Q: The target is pathogenesis-related protein 1 from an orchid: MAKQMQLWLAAAAMLLAICEAELTTNATEQYLQPHNEARAAVGVAPLQWSRTLASKASTLAAHPPGSSSCDFFNETAYFNYGVNQAVAYVLDSPETVVKLWVEEGRRYYNYACNSCAAPEHKAECESYTQVVWRKTVKLGCGKGGCGKDGSHHICLYYPPGNVPGEKPY

The starting binder is a nanobody: QVQLQESGGGLVQAGGSLRLSCAASGNVDSIDSMGWYRQAPGKEREFVAGIRPDRPVYADSVKGRFTISRDNAKNTVYLQMNSLKPEDTAVYYCAAFTLFSENDYWGQGTQVTVSS

This is the structural model for those sequences.
């Protein structure tokens, strides 16, 4: 009984460790897969992960310990990238954040006119159009804690999308 | 492997104009985009203007007053600054960014002082 319980506990611990390692090593896939699902839905080639962009995104998402602010960095200052940013709270995941960018933006974006349904939703529209931007090739994302219980998510895209007057696809 | 040299700074009266230049040398083929940043005393460095092969980008505070341009034959980027204000006073830094931003290069800066 004690030997069987110890084997069962060891097996459970090993399964938990495998899950945590997969989640840690699969953070990249949690960002990448929903991007590429959205791109496939509109016939656009998949993005490739860039460790260089991911490292920059993680640095930009880093906040001092105990920071009271989740302020977005100035995207204009990083004009050589496309950018998506979000703050998410408890029980968030990279996958959920990306799906939110896709779904909220697709709701307001009018492809036929290459326009946003309303000016106040421009950010949502641009989050989506960057995800599906056909000329963008590389993606790198990172996250960091901020504020009380926030996570600041940043994705960087190269070449940048959302070129004025140009359709995403 | 990229070296940047700024020039054209100086003292100018409010409402006046200056033209900054940034000449790139070394491995210039690796440069994807270039830009101008500025830092006033006691403040953080802030973005002014940038240029990619396809288009320029400007900070809101300088739109309509500043123009960035690029001479690819000379590997030089220019910042034409018109309608200068005292708040434009800063050290202006040129930056160059390589493909996928593996390396960022910075000049030593040029002082711009706008008197009221």
């Amino acid at each position: 009984m004690a030997k069987q319980m110890q084997l069962w506990l060891a097996a459970a611990a090993m399964l938990l460790a495998i899950c945590e390692a997969e989640l840690t090593t699969n953070a990249t896939e949690q960002y990448l897969q929903p991007h590429n699902e959205a791109r496939a839905a509109v016939g656009v080639a998949p993005l490739q992960w860039s460790r260089t962009l991911a490292s920059k995104a993680s640095t930009l998402a880093a906040h001092p310990p105990g920071s009271s602010s989740c302020d977005f960095f100035n995207e204009t200052a990083y004009f050589n990238y496309g950018v998506n940013q979000a703050v998410a709270y408890v029980l968030d995941s990279p996958e959920t954040v990306v799906k939110l960018w896709v779904e909220e933006g697709r709701r307001y974006y009018n492809y036929a006119c290459n326009s946003c349904a309303a000016p106040e939703h421009k950010a949502e529209c641009e989050s989506y159009t960057q995800v599906v931007w056909r000329k963008t090739v590389k993606l790198g994302c990172g996250k960091g804690g901020c504020g009380k219980d926030g996570s600041h998510h940043i994705c960087l895209y190269y070449p940048p999308g959302n070129v004025p007057g140009e359709k995403p696809y | 492997q990229v070296q940047l040299q700024e020039s054209g700074g100086g003292l100018v009266q409010a409402g006046g104009s200056l033209r900054l230049s940034c000449a790139a040398s070394g491995n210039v083929d690796s440069i994807d985009s270039m830009g101008w940043y500025r830092q006033a005393p006691g403040k953080e460095r802030e973005f002014v203007a940038g240029i990619r092969p396809d288009r320029p980008v400007y900070a809101d505070s300088v739109k309509g007053r500043f123009t960035i341009s690029r001479d690819n034959a000379k590997n030089t980027v220019y910042l034409q600054m018109n309608s200068l204000k005292p708040e434009d006073t800063a050290v202006y830094y040129c930056a160059a960014f390589t493909l996928f931003s593996e390396n960022d290069y910075w000049g030593q800066g040029t002082q711009v002082t706008v008197s009221s």

Where do they meet?

A: The target's site spans helix residues Thr52 and Leu53, strand residues Lys138 and Tyr158, and loops bearing Phe79, Asn80, Tyr81 and several prolines. Both chains are numbered sequentially, without antibody numbering. Every structure and binding outcome here is computed, not measured. Each variant alters the best design so far, and only improvements carry forward.

Q: Binder Asp104, in CDR3, forms a salt bridge with target Lys56. Is p.Asp104Tyr affinity-enhancing, affinity-reducing or neutral?

A: Strongly affinity-reducing, by prediction. Tyrosine finds no steady contact, so the charge pair is probably lost with nothing to compensate.

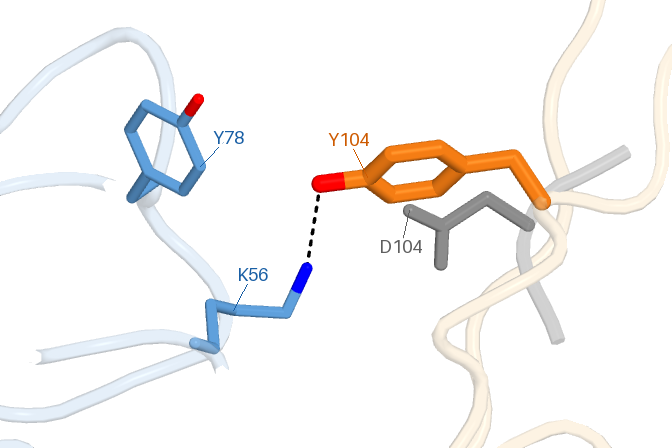
The p.Asp104Tyr substitution near target Lys56 and Tyr78, with the old side chain gray, the new one orange and target residues blue. Dashes in these pictures mark polar contacts in a single prediction; the text goes by what most predictions agree on, which may be fewer bonds.

Q: Binder Met34 (CDR1) grazes target Phe79, Asp54 (CDR2) grazes target Val163, and Ser101 (CDR3) rests on target Tyr81. With p.Met34Val, p.Asp54Gly and p.Ser101Tyr, would binding suffer?

A: Yes, predicted binding falls. Val34 still grazes Phe79 and Gly54 loses touch, while Tyr101 lies against target Thr52, Leu53, Lys56, Tyr81 and Tyr158. Wider contact is no guarantee of improvement, though no single substitution can be blamed.

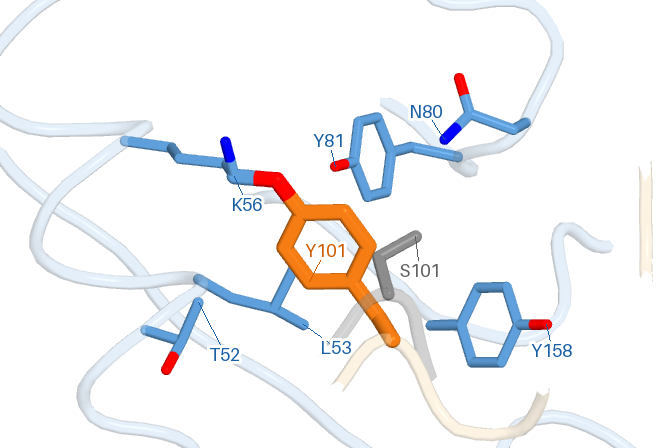
The p.Ser101Tyr substitution among target Thr52, Leu53, Lys56, Tyr81 and Tyr158, with the old binder overlaid on the new pose.

Q: In CDR3, Phe97 sits against target Phe79 and Asn80, Phe100 against target Tyr158, and Asp104 pairs with target Lys56. Do p.Phe97Trp, p.Phe100Tyr and p.Asp104Pro weaken or strengthen the grip?

A: They strengthen the modelled grip, and all three carry forward. Trp97 keeps the old contacts, adds Tyr158 and hydrogen-bonds to target Tyr81, plausibly thanks to its larger ring and NH donor. Tyr100 only brushes target Lys138, and Pro104 brushes Tyr81.

Binder Ser33 trades Phe79 contact for a hydrogen bond to Asn80, Glu102 gains target Leu53 and a backbone hydrogen bond to Tyr81, and Tyr37 loses its bond to target Ala77. This rearrangement may outweigh the lost salt bridge, but credit belongs to the set.

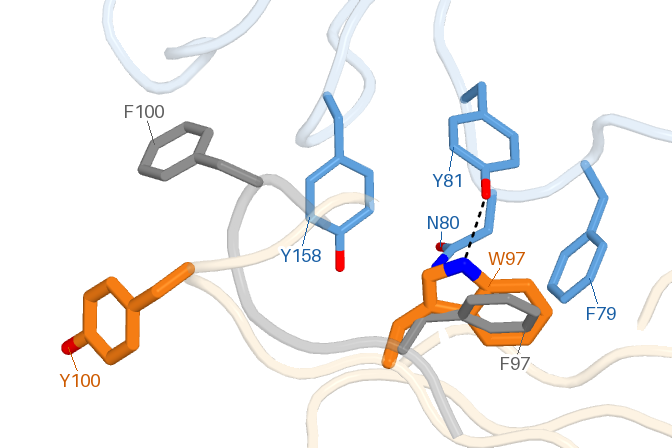
The p.Phe97Trp and p.Phe100Tyr substitutions near target Phe79, Asn80, Tyr81 and Tyr158, with the old binder overlaid on the new pose.

Q: Binder Thr98 hydrogen-bonds through its backbone to target Tyr158, and Tyr100 brushes target Lys138. Glu102 forms a salt bridge with Lys138 and hydrogen-bonds to target Ser50, amid other contacts. How would you categorise p.Thr98Arg, p.Tyr100Met and p.Glu102Val?

A: Sharply affinity-reducing in the model. Arg98 keeps the backbone bond and Met100 meets target Val137. Val102 retains the packing and backbone bond but loses both polar side-chain links, the likeliest cause.

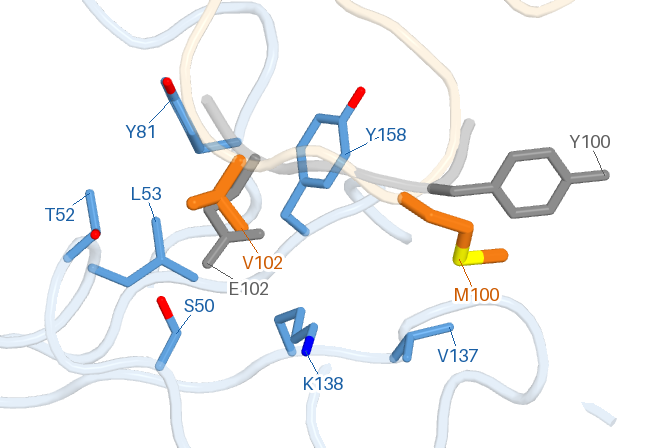
The p.Glu102Val and p.Tyr100Met substitutions near target Ser50, Val137, Lys138 and Tyr158.

Q: Binder Gly50, in CDR2, lightly touches target Phe79. Would p.Gly50Phe hurt binding?

A: Yes, badly, according to the prediction. The complex cannot be placed with confidence, so new contacts are unknown. A ring may simply not fit where glycine left room.

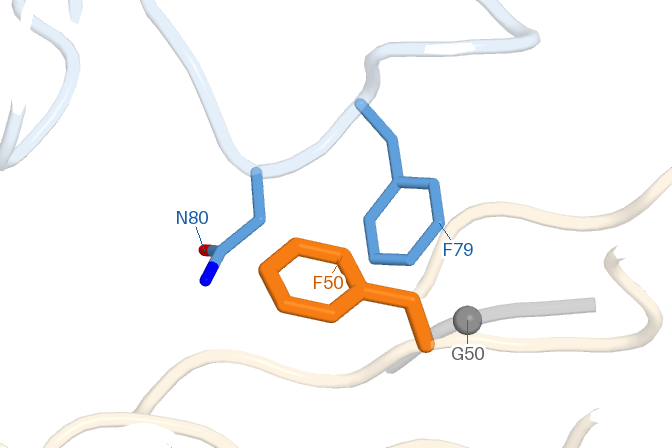
The p.Gly50Phe substitution near target Phe79 and Asn80.

Q: Binder Ser101 now just skims target Tyr158. Does p.Ser101Asp loosen or tighten the hold?

A: It tightens the predicted hold and is kept. Asp101 still only skims Tyr158, while binder Tyr100 gains contact with target Val137. Negative charge may suit a surface bearing lysines, but no new salt bridge confirms that.

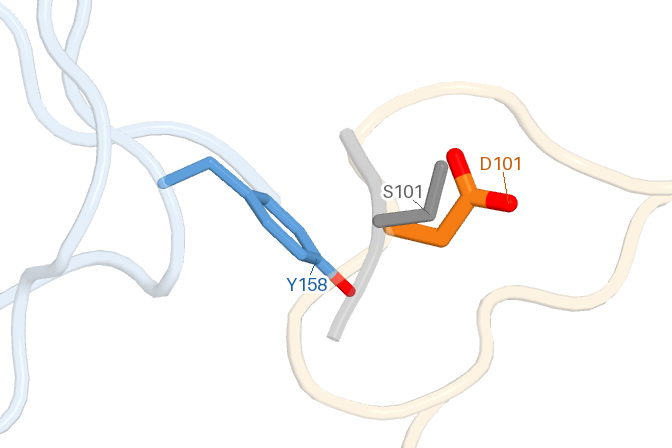
The p.Ser101Asp substitution beside target Tyr158.

Q: Binder Gly50 grazes target Phe79, Val57 (CDR2) leans on it, and Thr98 has its backbone bond to target Tyr158. Where do p.Gly50Val, p.Val57Phe and p.Thr98Arg fall?

A: They are computed to reduce affinity. Val50 meets target Asn80, Phe57 stays on Phe79 and Arg98 keeps the bond. Binder Asn103 gains a hydrogen bond to target Thr52, but Glu102 leaves Thr52, and Arg52 and Trp97 both leave Phe79. Added bulk may crowd that ring away from its partners.

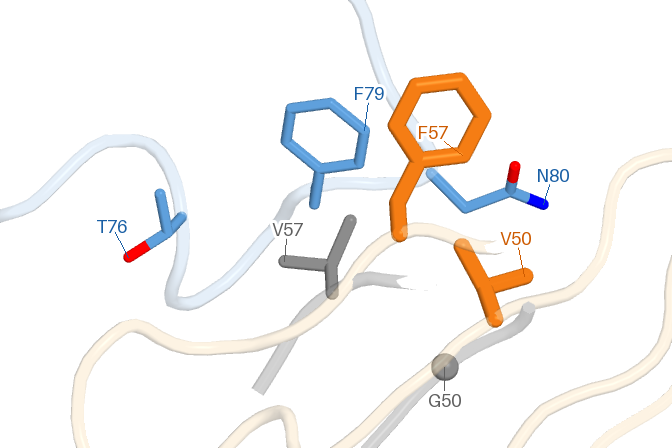
The p.Val57Phe and p.Gly50Val substitutions near target Thr76, Phe79 and Asn80.

Q: Binder Tyr100 lies against target Val137 and Pro159. Would binding suffer with p.Tyr100His?

A: No, it is expected to hold steady, and tyrosine stays. Histidine only brushes target Lys138 and Tyr158, suggesting the old packing contributes little.

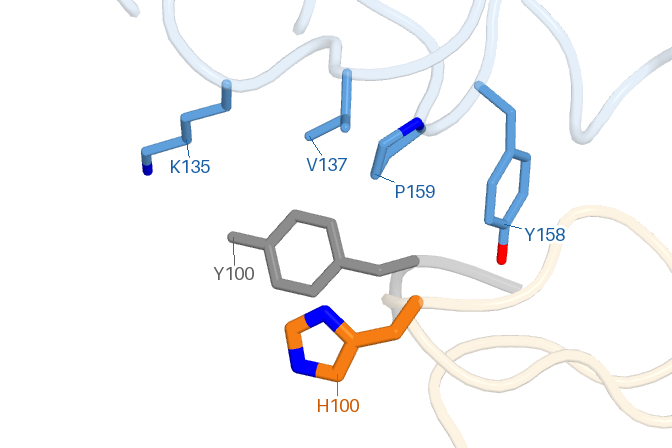
The p.Tyr100His substitution near target Lys135, Val137, Tyr158 and Pro159.

Q: Does p.Tyr100Ser, removing that ring from target Val137 and Pro159, weaken or strengthen the grip?

A: Neither: the modelled grip is essentially unchanged. Ser100 hydrogen-bonds to target Lys138 through its backbone, which needs no particular side chain. Tyrosine stays, though it seems dispensable.

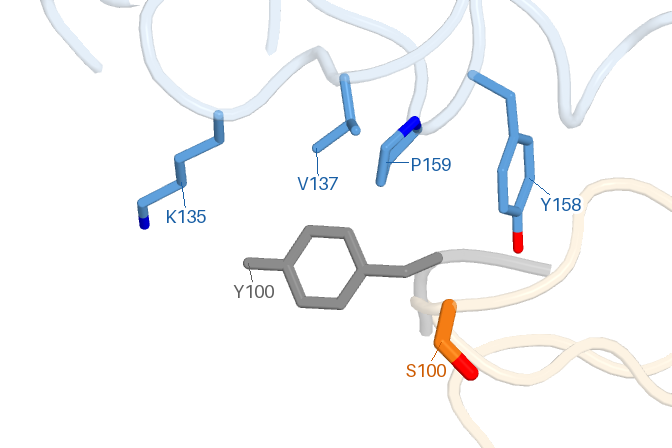
The p.Tyr100Ser substitution near target Lys135, Val137, Tyr158 and Pro159.

Q: Binder Asp101 skims target Tyr158. Is p.Asp101Met enhancing, reducing or neutral?

A: Affinity-reducing, by prediction. Methionine makes the same faint contact, so packing offers no explanation. Aspartate's charge or its influence on loop shape may matter.

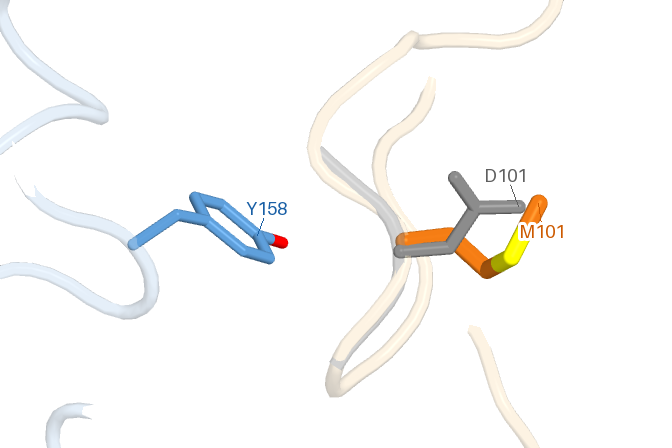
The p.Asp101Met substitution beside target Tyr158.

Q: Binder Pro53 (CDR2) has no steady partner. In CDR3, Leu99 grazes target Tyr158 and Pro159, and Asn103 grazes target Thr52. Would p.Pro53Gly, p.Leu99Glu and p.Asn103Ser harm binding?

A: No, predicted binding improves, and all three are kept. Their own contacts hardly change, but binder Ser33 regains target Phe79 and Val57 reaches target Thr76. The loops may settle better, though which substitution helps is unresolved.

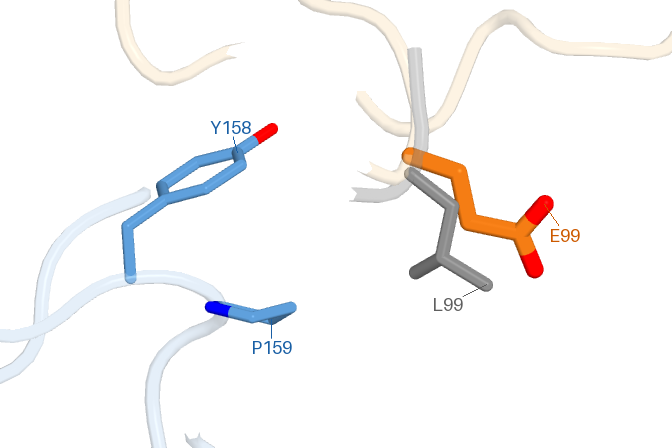
The p.Leu99Glu substitution near target Tyr158 and Pro159.

Q: Binder Arg55 (CDR2) rests on target Pro164, Glu99 grazes target Tyr158 and Pro159, and Ser103 grazes target Thr52. What do p.Arg55Tyr, p.Glu99Asp and p.Ser103Asp do to the grip?

A: They weaken it in the model. Tyr55 has no lasting contact, the shorter Asp99 grazes only Tyr158, and Asp103 brushes Thr52 and target Lys56 without a salt bridge. Losing reach toward the prolines may be the cost.

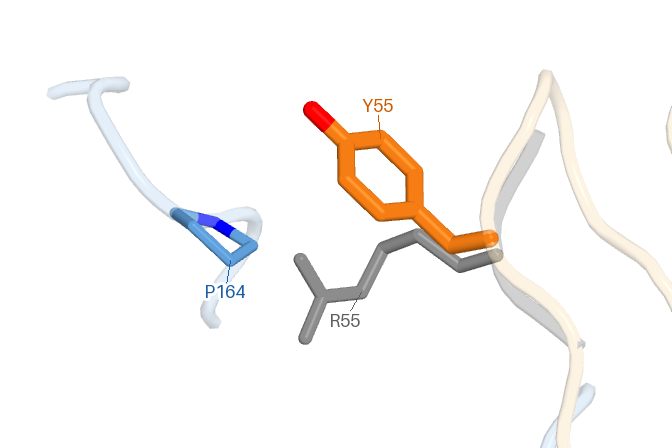
The p.Arg55Tyr substitution near target Pro164.

Q: Binder Tyr58, in CDR2, lightly touches target Thr76. How would you classify p.Tyr58Trp?

A: Affinity-neutral, as computed, so it is not adopted. Tryptophan is equally peripheral, which probably explains the tolerance, although binder Trp97 loses contact with target Phe79.

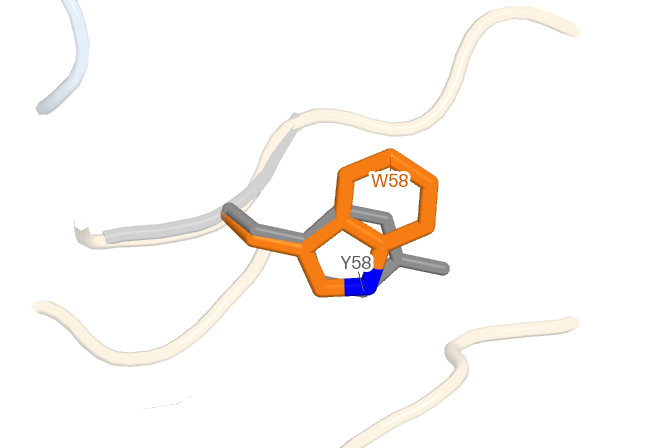
The p.Tyr58Trp substitution, with no target residue close enough to draw.

Q: Binder Asp32 (CDR1), Glu99 and Asp101 all skim target Tyr158, and Glu99 also skims target Pro159. Would binding suffer with p.Asp32Ile, p.Glu99Tyr and p.Asp101Ser?

A: Yes, it is predicted to suffer. Ile32 presses on Tyr158, Tyr99 on Pro159, and Ser101 makes a backbone hydrogen bond to Tyr158. However, binder Tyr100 loses a backbone bond to target Lys138, and Glu102 loses packing there. Removing three negative charges may loosen the hold on that lysine.

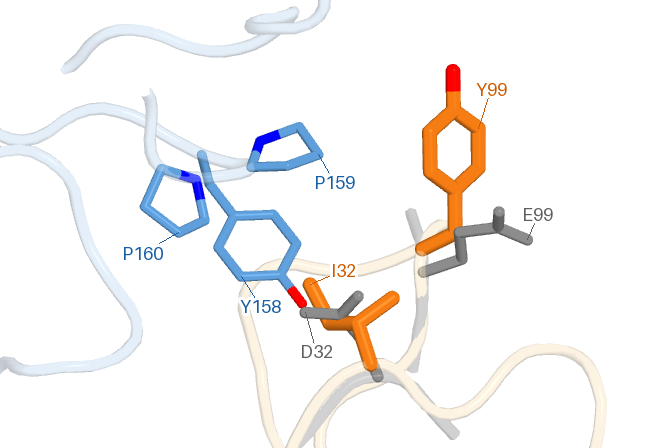
The p.Glu99Tyr and p.Asp32Ile substitutions near target Tyr158, Pro159 and Pro160.

Q: Binder Ile51 (CDR2) grazes target Phe79, Glu102 links target Ser50 and Lys138 while lying against target Thr52, and Ser103 grazes Thr52. Do p.Ile51Tyr, p.Glu102Asp and p.Ser103Lys weaken or strengthen the grip?

A: They greatly weaken the modelled grip. Tyr51 grazes Phe79 and target Asn80. Asp102 keeps the polar links but leaves Thr52, which Lys103 now meets. Binder Tyr37 gains Phe79, while Ser33 loses it and Val57 loses target Thr76. These shifts do not clearly explain so large a drop.

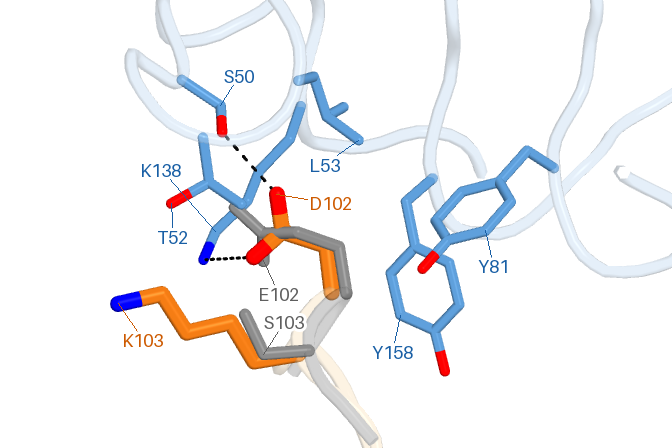
The p.Glu102Asp and p.Ser103Lys substitutions near target Ser50, Thr52, Leu53 and Lys138.

Q: Binder Ile51 grazes target Phe79, Val57 leans on it and on target Thr76, and Asp101 skims target Tyr158. Which category fits p.Ile51Ala, p.Val57Ile and p.Asp101Lys?

A: Affinity-reducing, by prediction. Ala51 and Lys101 keep their faint contacts, but Ile57 loses Thr76 and binder Ser33 loses Phe79. Poorer packing or the charge reversal at 101 could be responsible.

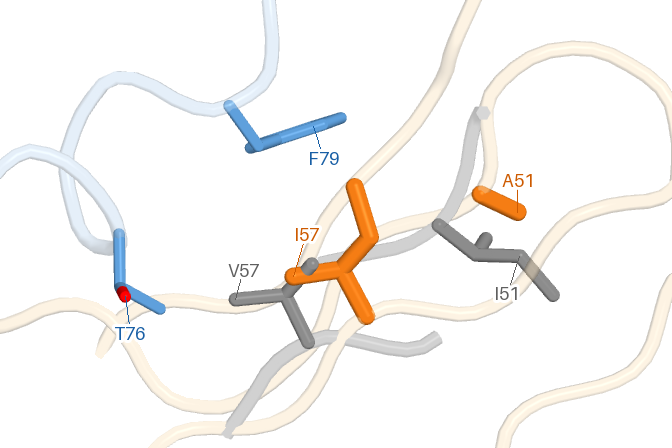
The p.Val57Ile and p.Ile51Ala substitutions near target Thr76 and Phe79.

Q: Binder Arg52, in CDR2, lies against target Phe79 and Pro160. Would p.Arg52Lys hurt binding?

A: Yes, computed binding declines. Lysine only brushes both, and two hydrogen bonds disappear: binder Ser33 to target Asn80, and binder Tyr100 to target Lys138. With the charge preserved, arginine's broad, flat guanidinium group is probably what suits those rings.

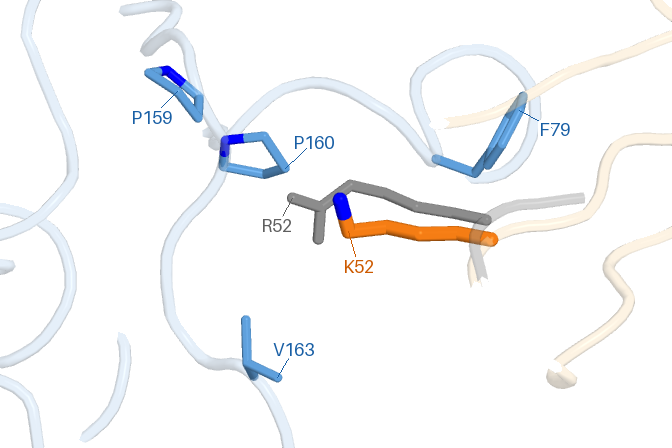
The p.Arg52Lys substitution near target Phe79, Pro159, Pro160 and Val163.

Q: Which design is best overall?

A: The one combining p.Pro53Gly, p.Phe97Trp, p.Leu99Glu, p.Phe100Tyr, p.Ser101Asp, p.Asn103Ser and p.Asp104Pro. It is predicted to bind far better than the start, with a confidently modelled interface.

Its sequence is: QVQLQESGGGLVQAGGSLRLSCAASGNVDSIDSMGWYRQAPGKEREFVAGIRGDRPVYADSVKGRFTISRDNAKNTVYLQMNSLKPEDTAVYYCAAWTEYDESPYWGQGTQVTVSS

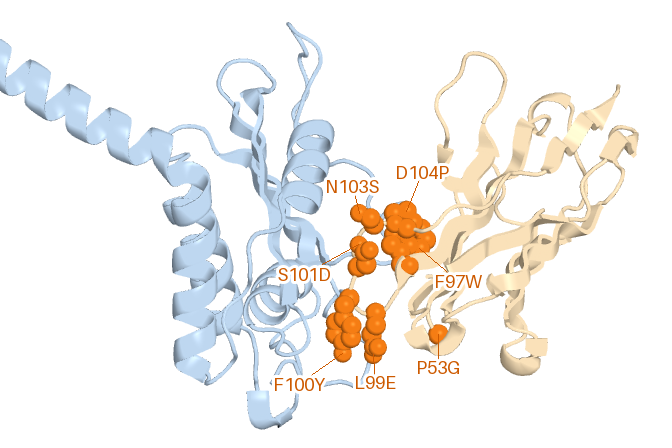
The whole final complex, with the target pale blue, the binder pale orange and side chains that differ from the start as orange spheres.

Q: What does this target want from a binder?

A: The predictions favor a close fit around target Phe79, supplied by the binder's small Ser33, aromatic framework Phe47, flat-ended Arg52, compact Val57 and large Trp97. Ser33 and Trp97 also hydrogen-bond to target Asn80 and Tyr81 respectively, while binder Arg55 reaches target Pro164.

They also favor an acidic CDR3, with Asp101 and with Glu102 linking target Ser50 and Lys138, although Glu102 is never changed alone. Binder positions 98 and 100 bond through their backbones, and positions 58 and 100 tolerate the replacements tried.

The predictions argue against bulk at binder position 50, lysine for Arg52, stripping CDR3 of its acids, and gaining new contacts at the expense of those around target Phe79 and Lys138.